The target is a CarD-like/TRCF RNAP-interacting domain-containing protein from Eubacteriales, and the chain used here may be only one domain of it. The binding site is an exposed β-strand edge, flanked by loops and by aromatic and aliphatic side chains.

Target sequence: MYQAGEFIVYGTNSVCRVESIGKPPFETEEDKLYYTLVPVTGTETIYIPTDSPVFTRPVISREKAEELINSIPDIEEDHFVCHSVRMANEHYQAALQSHDCEELVQLIKTVYAKSRRHGRRVSQVDQRYRKRAEELLNSELSVALGIPLKEVPAYINQRIGKLEKKTAKKTAE

The starting binder is a nanobody of 115 residues: QLQLVESGGGLVQAGGSMRLSCAASRNIGDYSVGWHRQAPGKQRELVAKIYKGITDYADSVKGRFTISRDNTKNTVYLQMNSLKVEDTAVYYCAAEDPPVGAYYWGQGTQVTVSS

Predicted complex (target, then binder):
Amino acid sequence: MYQAGEFIVYGTNSVCRVESIGKPPFETEEDKLYYTLVPVTGTETIYIPTDSPVFTRPVISREKAEELINSIPDIEEDHFVCHSVRMANEHYQAALQSHDCEELVQLIKTVYAKSRRHGRRVSQVDQRYRKRAEELLNSELSVALGIPLKEVPAYINQRIGKLEKKTAKKTAE
Amino acid sequence: QLQLVESGGGLVQAGGSMRLSCAASRNIGDYSVGWHRQAPGKQRELVAKIYKGITDYADSVKGRFTISRDNTKNTVYLQMNSLKVEDTAVYYCAAEDPPVGAYYWGQGTQVTVSS
Repeated sequence: MYQAGEFIVYGTNSVCRVESIGKPPFETEEDKLYYTLVPVTGTETIYIPTDSPVFTRPVISREKAEELINSIPDIEEDHFVCHSVRMANEHYQAALQSHDCEELVQLIKTVYAKSRRHGRRVSQVDQRYRKRAEELLNSELSVALGIPLKEVPAYINQRIGKLEKKTAKKTAE
Repeated sequence: QLQLVESGGGLVQAGGSMRLSCAASRNIGDYSVGWHRQAPGKQRELVAKIYKGITDYADSVKGRFTISRDNTKNTVYLQMNSLKVEDTAVYYCAAEDPPVGAYYWGQGTQVTVSS
């Protein structure tokens, strides 16, 4: 059971702060306890039963966030090939529904790799899921690292740049 | 992921009309969507609700307010006619996902009815 002040991943929808636990400020059909969730982005307030069947987990720790960032160069692209919007949606939805940051990184890297290859255009489906994955990943990393959301991409790039310089130095030795 | 943005509120004279809009960031056709209001010092109350074409209204607004839905625009409307001073409140759009039991609430829009 989460406590007020905790940050959680709620389904594939958002990264939220648990504002409170208790009776909601409106009439409900059942006398249940609710979490009041406030997304870190957006303007809505979400009330879910404490026994909600929707996936939740705590936001990853700072240590896990740093480990993830350090591992980004080693996460391989997905070689997924599809011929329909339906198949592409199913593939990307599975990655989102894993609720796993590494799967989000793989999705993002896969779409970027597509944009670089032999002039094939990145589809609107690819762009939509990449943007969604970036929003989710950056929101979670912002919370885990304790830095503003808009600074997360620069933080990642700076850390990857340092790792690449360190690796190049070792190889030259 | 689901954002609800209310608009259309403001100042109106008693007897006047006003239309509120609740724009959703994605398809909400399967959601129960309603308008609630909270007057100063009062509890939040349901005003109108629409679920798959079935509407329900608070007794205090029956015959004066109409809730409607345009799924092509992901928008729910509240047409308010014959407004009274007692209709003054902050009006909230709320969506319920019935299978899951989650409730999504907007930030609200102020409606002020002057005599």

All structures and binding effects described here are computed predictions, not measurements. Residues are numbered sequentially along each chain, without an antibody numbering scheme.

At the outset, binder Tyr103 in CDR3 and Trp105 in the adjoining framework form main-chain hydrogen bonds with target Tyr47 and Thr45, respectively. Binder Tyr104 rests against target Ile46, Val100 against target Val54, and Gln1 against target Asn13. Each trial mutates the best design so far, called the parent, and is judged against it.

Due to Tyr103→Ser and Tyr104→His, the first trial's mutations, the predicted interaction is severely undermined. In the parent, binder Tyr103 lies against target Phe26, Thr28 and Tyr34, while its neighbour covers target Ile46. The variant cannot be placed reliably on the target. Loss of hydrophobic surface is a plausible cause, although the two mutations cannot be weighed separately.

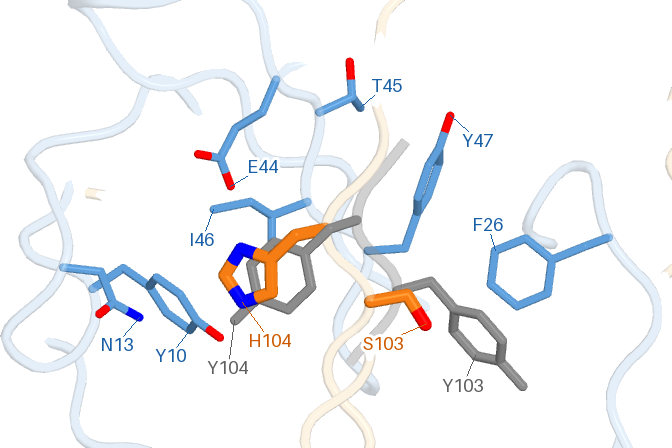
Tyr103→Ser and Tyr104→His, with old side chains in gray, new ones in orange, and target residues including Phe26, Ile46 and Tyr47 in blue. Dashes in these pictures mark polar contacts in a single prediction; the description keeps to bonds found in a majority of the models.

Ala102→Ser with Tyr103→Arg: a far worse binder by prediction, with no dependable bound arrangement. Binder Ala102 only grazes target Tyr10, Tyr47 and Ile48. Serine brings a hydroxyl into these largely nonpolar surroundings, and arginine replaces a ring with a flexible, charged chain. Either could be responsible.

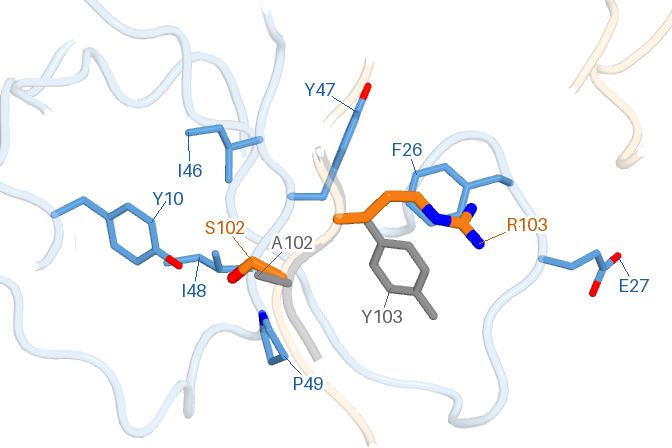
Ala102→Ser and Tyr103→Arg, laid onto the parent's pose beside target Tyr10, Phe26, Tyr47 and Ile48.

After Gly101→Leu and Tyr103→Val, the nanobody is expected to bind much more loosely. Binder Gly101 lies just within reach of target Tyr34, Tyr47 and Pro49. Leucine may crowd that spot, while valine offers target Phe26 much less surface than a ring does. The variant's position is too uncertain to test either idea.

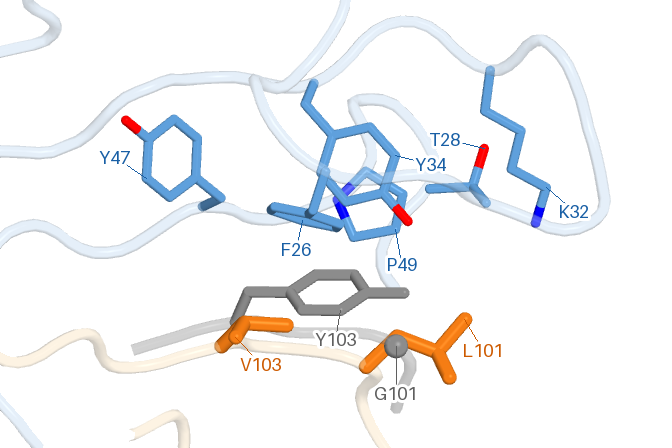
Gly101→Leu and Tyr103→Val near target Phe26, Tyr34, Tyr47 and Pro49.

For the variant carrying Ile54→Val and Tyr103→Trp, we would expect stronger binding than the parent's. Binder position 54, in CDR2, has no lasting target contact in either form. Trp103 keeps the main-chain bond to target Tyr47 and the contact with Phe26, but gives up Thr28 and Tyr34. Nearby, binder Tyr104 now meets target Tyr10, and binder Trp105 settles against target Thr45. The broad indole may seat the whole segment better. Both mutations pass into the new parent.

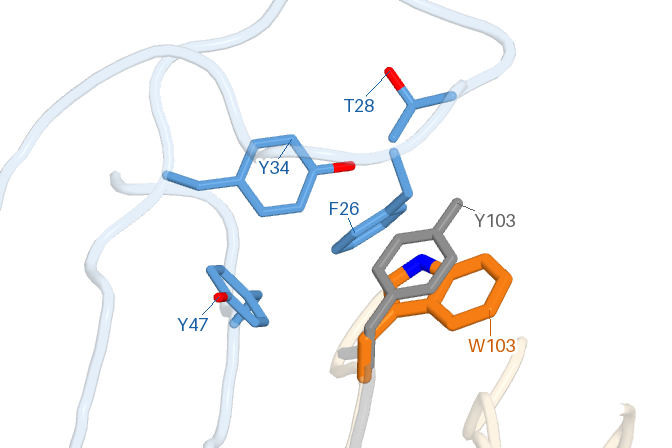
Tyr103→Trp among target Phe26, Thr28, Tyr34 and Tyr47.

A paired CDR3 change, Val100→Ile with Trp103→Tyr, weakens predicted binding. Isoleucine touches target Val54 as valine does, but the parent's hydrogen bond from this residue's backbone to target Ser52 is absent. Tyrosine recovers target Thr28 and Tyr34, so touching more residues need not make a better design. Either mutation could carry the cost.

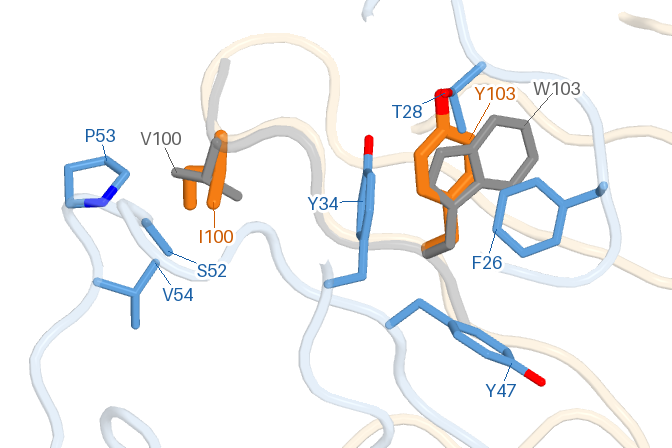
Val100→Ile and Trp103→Tyr with target Phe26, Tyr34, Ser52 and Val54.

With Arg26→Asn and Val100→Trp, the binder's modelled engagement with the target fades. Binder position 26, in CDR1, makes no regular contact before or after. Trp100 spreads over target Pro53 and Val54 but loses the backbone bond to Ser52. Binder Tyr104 also parts from target Tyr10, and binder Trp105 no longer leans on target Thr45, which suggests that the added bulk shifts the neighbouring strand.

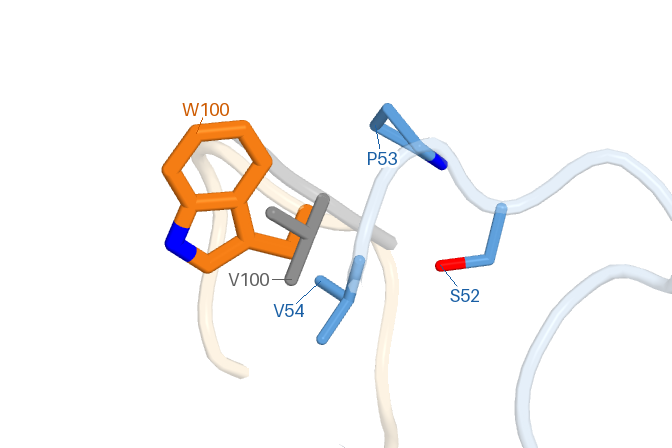
Val100→Trp beside target Ser52, Pro53 and Val54.

Due to Tyr104→His alone, the computed interaction is undermined. The parent's tyrosine hydrogen-bonds to target Tyr10 and lies against both Tyr10 and Ile46. Histidine keeps Ile46 and finds a hydrogen bond to target Glu44, but lets go of Tyr10. A smaller, more polar ring apparently suits this patch less well, even with a new polar partner.

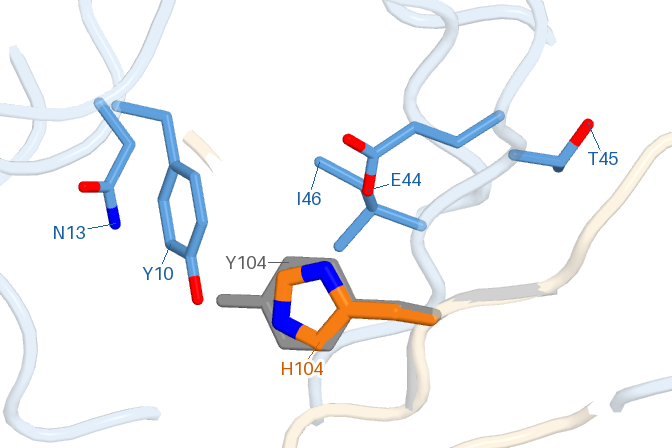
Tyr104→His with target Tyr10, Glu44 and Ile46.

Gly101→Met with Tyr104→Asn: a much poorer predicted binder, for which no trustworthy complex emerges. Asparagine removes the ring that covers target Tyr10 and Ile46, and methionine adds a long chain where glycine only brushes target Tyr34, Tyr47 and Pro49. Lost packing and crowding may both contribute.

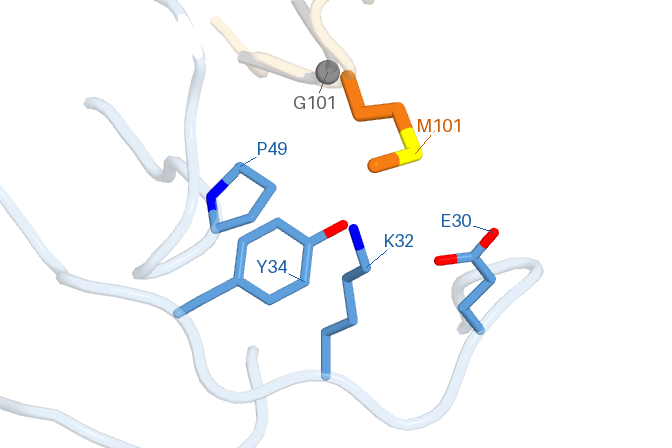
Gly101→Met near target Glu30, Lys32, Tyr34 and Pro49.

After Trp103→Tyr on its own, the nanobody is predicted to bind more loosely. Tyrosine touches target Phe26, Thr28, Tyr34 and Tyr47, and binder Gln1 gains hydrogen bonds to target Thr41 and Glu44. However, binder Tyr104 loses its hold on target Tyr10. This trial isolates the preference for tryptophan at position 103, which may arise partly from how it positions its neighbour.

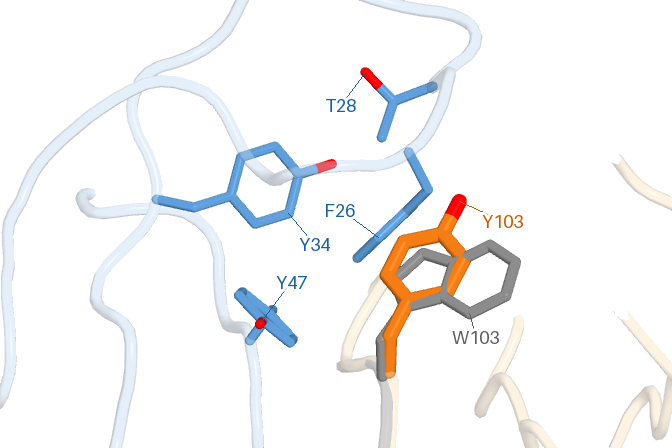
Trp103→Tyr among target Phe26, Thr28, Tyr34 and Tyr47.

For the Asp97→Asn and Trp103→Tyr variant, we would expect weaker binding than the parent's. Binder residue 97 has no consistent target partner, whether charged or neutral. The rest resembles the preceding trial: tyrosine regains target Thr28 and Tyr34, binder Gln1 gains hydrogen bonds, and binder Tyr104 leaves target Tyr10. Removing Trp103 could be explanation enough.

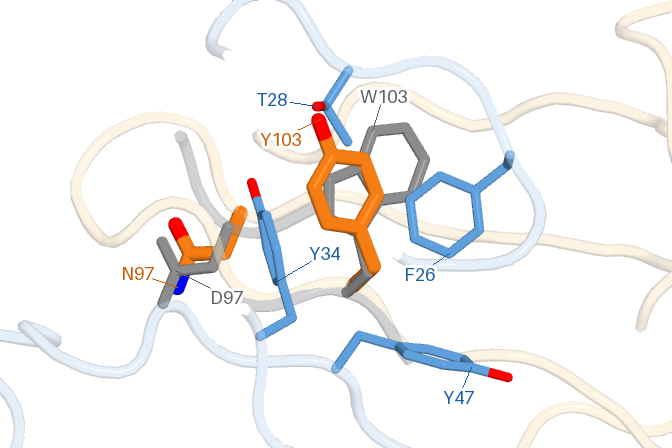
Asp97→Asn and Trp103→Tyr, shown with target Phe26, Thr28, Tyr34 and Tyr47.

A change spanning CDR1 and CDR3, Arg26→Tyr with Trp103→Gly, greatly weakens predicted binding and leaves the binder's placement unresolved. Binder Arg26 has no stable role in the parent's interface, so suspicion falls on the glycine. It removes the ring that meets target Phe26 and probably loosens the backbone that pairs with target Tyr47.

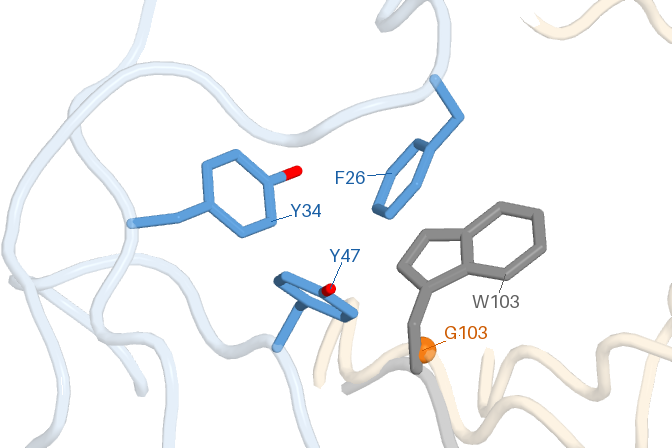
Trp103→Gly beside target Phe26, Tyr34 and Tyr47.

With Lys52→Arg and Gly101→Ala, the binder's modelled engagement intensifies. Binder position 52, in CDR2, forms no persistent contact either way. Alanine turns glycine's glancing approach into packing against target Pro49. Binder Gln1 also gains hydrogen bonds to target Thr41 and Glu44, although binder Trp105 loses its packing with target Thr45. A methyl group filling a small gap is the likeliest explanation, but the arginine's share is untested. Both mutations are carried forward.

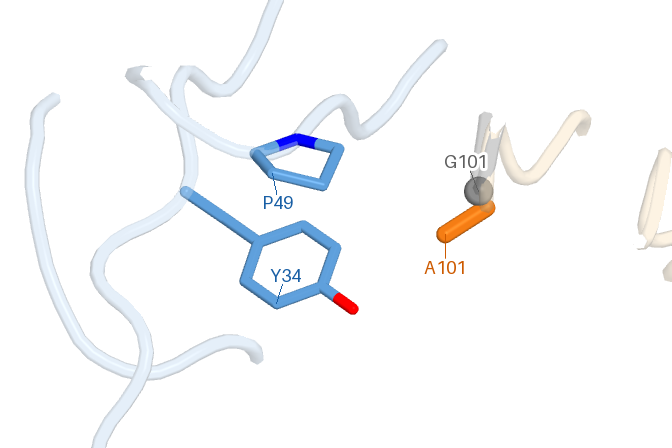
Gly101→Ala next to target Tyr34 and Pro49.

Due to Ala101→Ile, the predicted interaction is badly undermined. Isoleucine still reaches target Pro49, but contacts lapse elsewhere: binder Val100 leaves target Pro53, and binder Gln1 and Tyr104 lose their hydrogen bonds to target Glu44 and Tyr10, respectively. Such scattered losses suggest that the larger, branched side chain pushes the binder out of position.

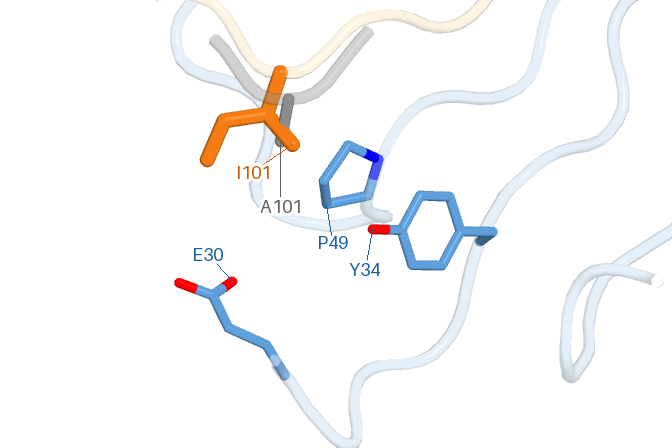
Ala101→Ile near target Glu30, Tyr34 and Pro49.

Trp103→Glu: a far worse binder in the computation, with no credible bound geometry. The parent's tryptophan lies against target Phe26 and Tyr47. Glutamate cannot replace that flat surface, and burying its charge beside aromatic rings would probably be costly.

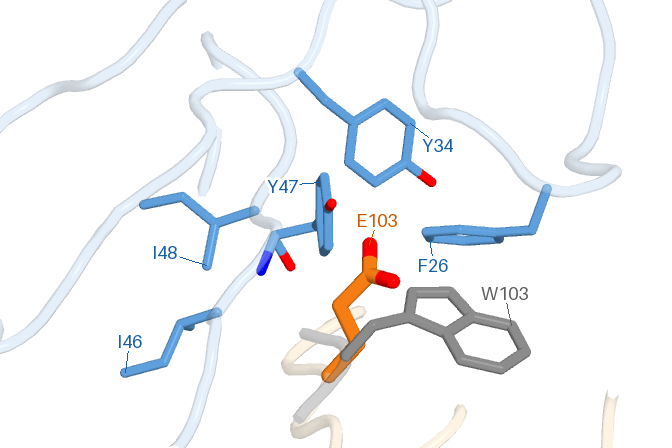
Trp103→Glu, laid onto the parent's pose beside target Phe26, Tyr34 and Tyr47.

After Ala102→Val, the nanobody is expected to bind far more loosely. Alanine makes only light contact with target Tyr10, Tyr47 and Ile48, whereas valine presses against Ile48. The contacts alone do not explain the loss. One possibility is that this side chain faces a space too shallow for branching.

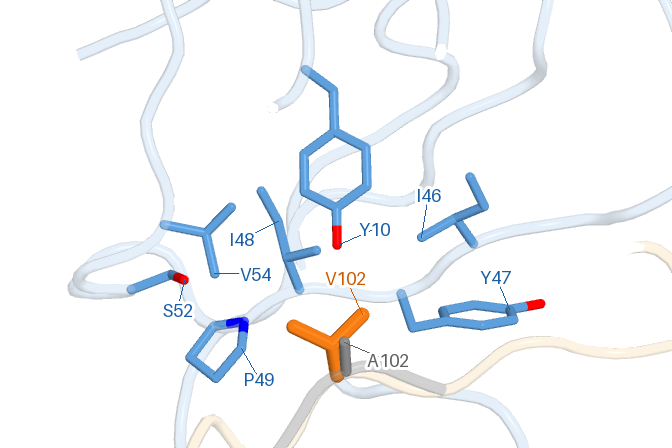
Ala102→Val among target Tyr10, Tyr47, Ile48 and Val54.

For the Ala101→Val variant, we would expect much weaker binding than the parent's. Contact with target Pro49 persists, and binder Tyr104 loses its hydrogen bond to target Tyr10, a small change for so large an effect. Valine and isoleucine both branch close to the backbone, and their shared outcome points to a limit on size or shape at position 101.

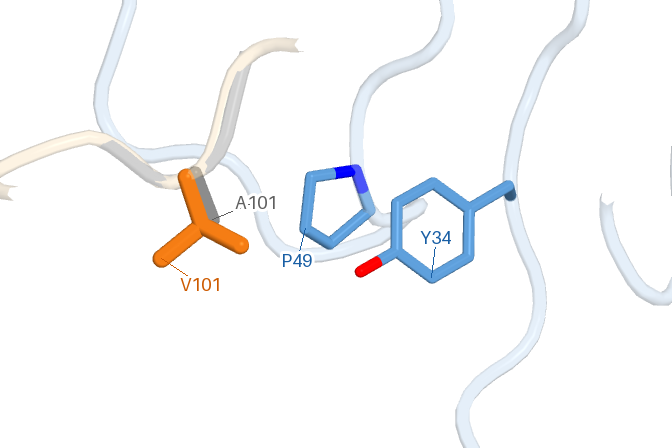
Ala101→Val next to target Tyr34 and Pro49.

Removal of a hydroxyl group, Tyr104→Phe, strengthens predicted binding. The hydrogen bond to target Tyr10 disappears, and the ring now lies against Tyr10 as well as Ile46. The backbone of binder Leu2 gains a hydrogen bond to target Asn13, and binder Gln3 meets target Glu44. Nonpolar fit seems to matter more here than the hydroxyl's bond. This variant becomes the parent.

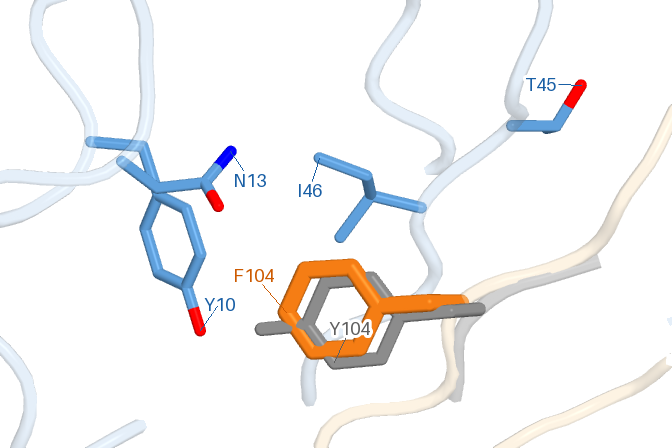
Tyr104→Phe with target Tyr10, Asn13, Thr45 and Ile46.

The Ala102→Lys variant's predicted engagement fades sharply, and its position on the target is uncertain. Lysine would have to fit a long, charged chain where alanine skims target Tyr10, Tyr47 and Ile48. As with valine, lack of room is a reasonable inference, perhaps compounded here by burial of a charge.

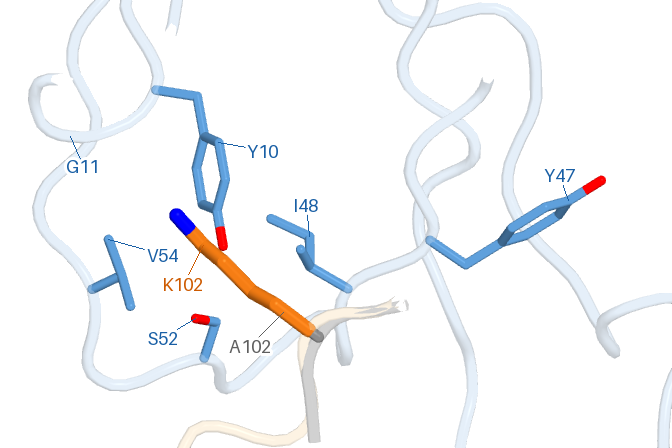
Ala102→Lys, laid onto the parent's pose beside target Tyr10, Tyr47 and Ile48.

The best design overall carries Lys52→Arg, Ile54→Val, Gly101→Ala, Tyr103→Trp and Tyr104→Phe. It is predicted to bind far better than the starting nanobody, and its interface is modelled with confidence.

Final sequence: QLQLVESGGGLVQAGGSMRLSCAASRNIGDYSVGWHRQAPGKQRELVAKIYRGVTDYADSVKGRFTISRDNTKNTVYLQMNSLKVEDTAVYYCAAEDPPVAAWFWGQGTQVTVSS

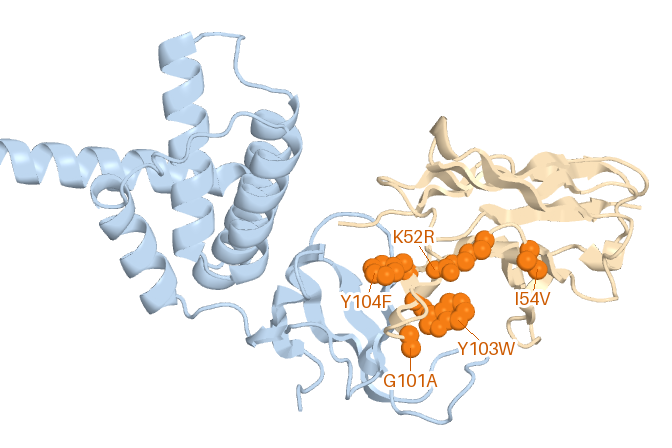
The whole final complex, with the target in pale blue, the binder in pale orange, and side chains that differ from the start as orange spheres.

Against this target, the predictions favor a binder that pairs its backbone with the exposed strand, through binder residues 103 and 105 opposite target Tyr47 and Thr45, and surrounds that pairing with aromatic rings. Tryptophan is preferred to tyrosine at binder position 103, against target Phe26. Phenylalanine is preferred to tyrosine, and tyrosine to histidine, at position 104, over target Tyr10 and Ile46. Binder Trp105 adds a further ring against target Phe26 and Tyr47, while the binder's first three residues and Gln107 engage the region around target Asn13, Thr41, Thr43 and Glu44. None of these framework positions is varied, so their preferences are unknown.

Just ahead of the rings, the predictions favor small side chains: alanine at binder position 101 against target Pro49, and alanine at 102. Valine remains at position 100, against target Pro53 and Val54, although its larger replacements appear only alongside other mutations. Binder Arg52 and Val54 have no demonstrated contribution of their own. The changes to avoid, by these predictions, are branched or long side chains at 101 and 102, loss of the aromatic ring at 103, and smaller, more polar residues at 104.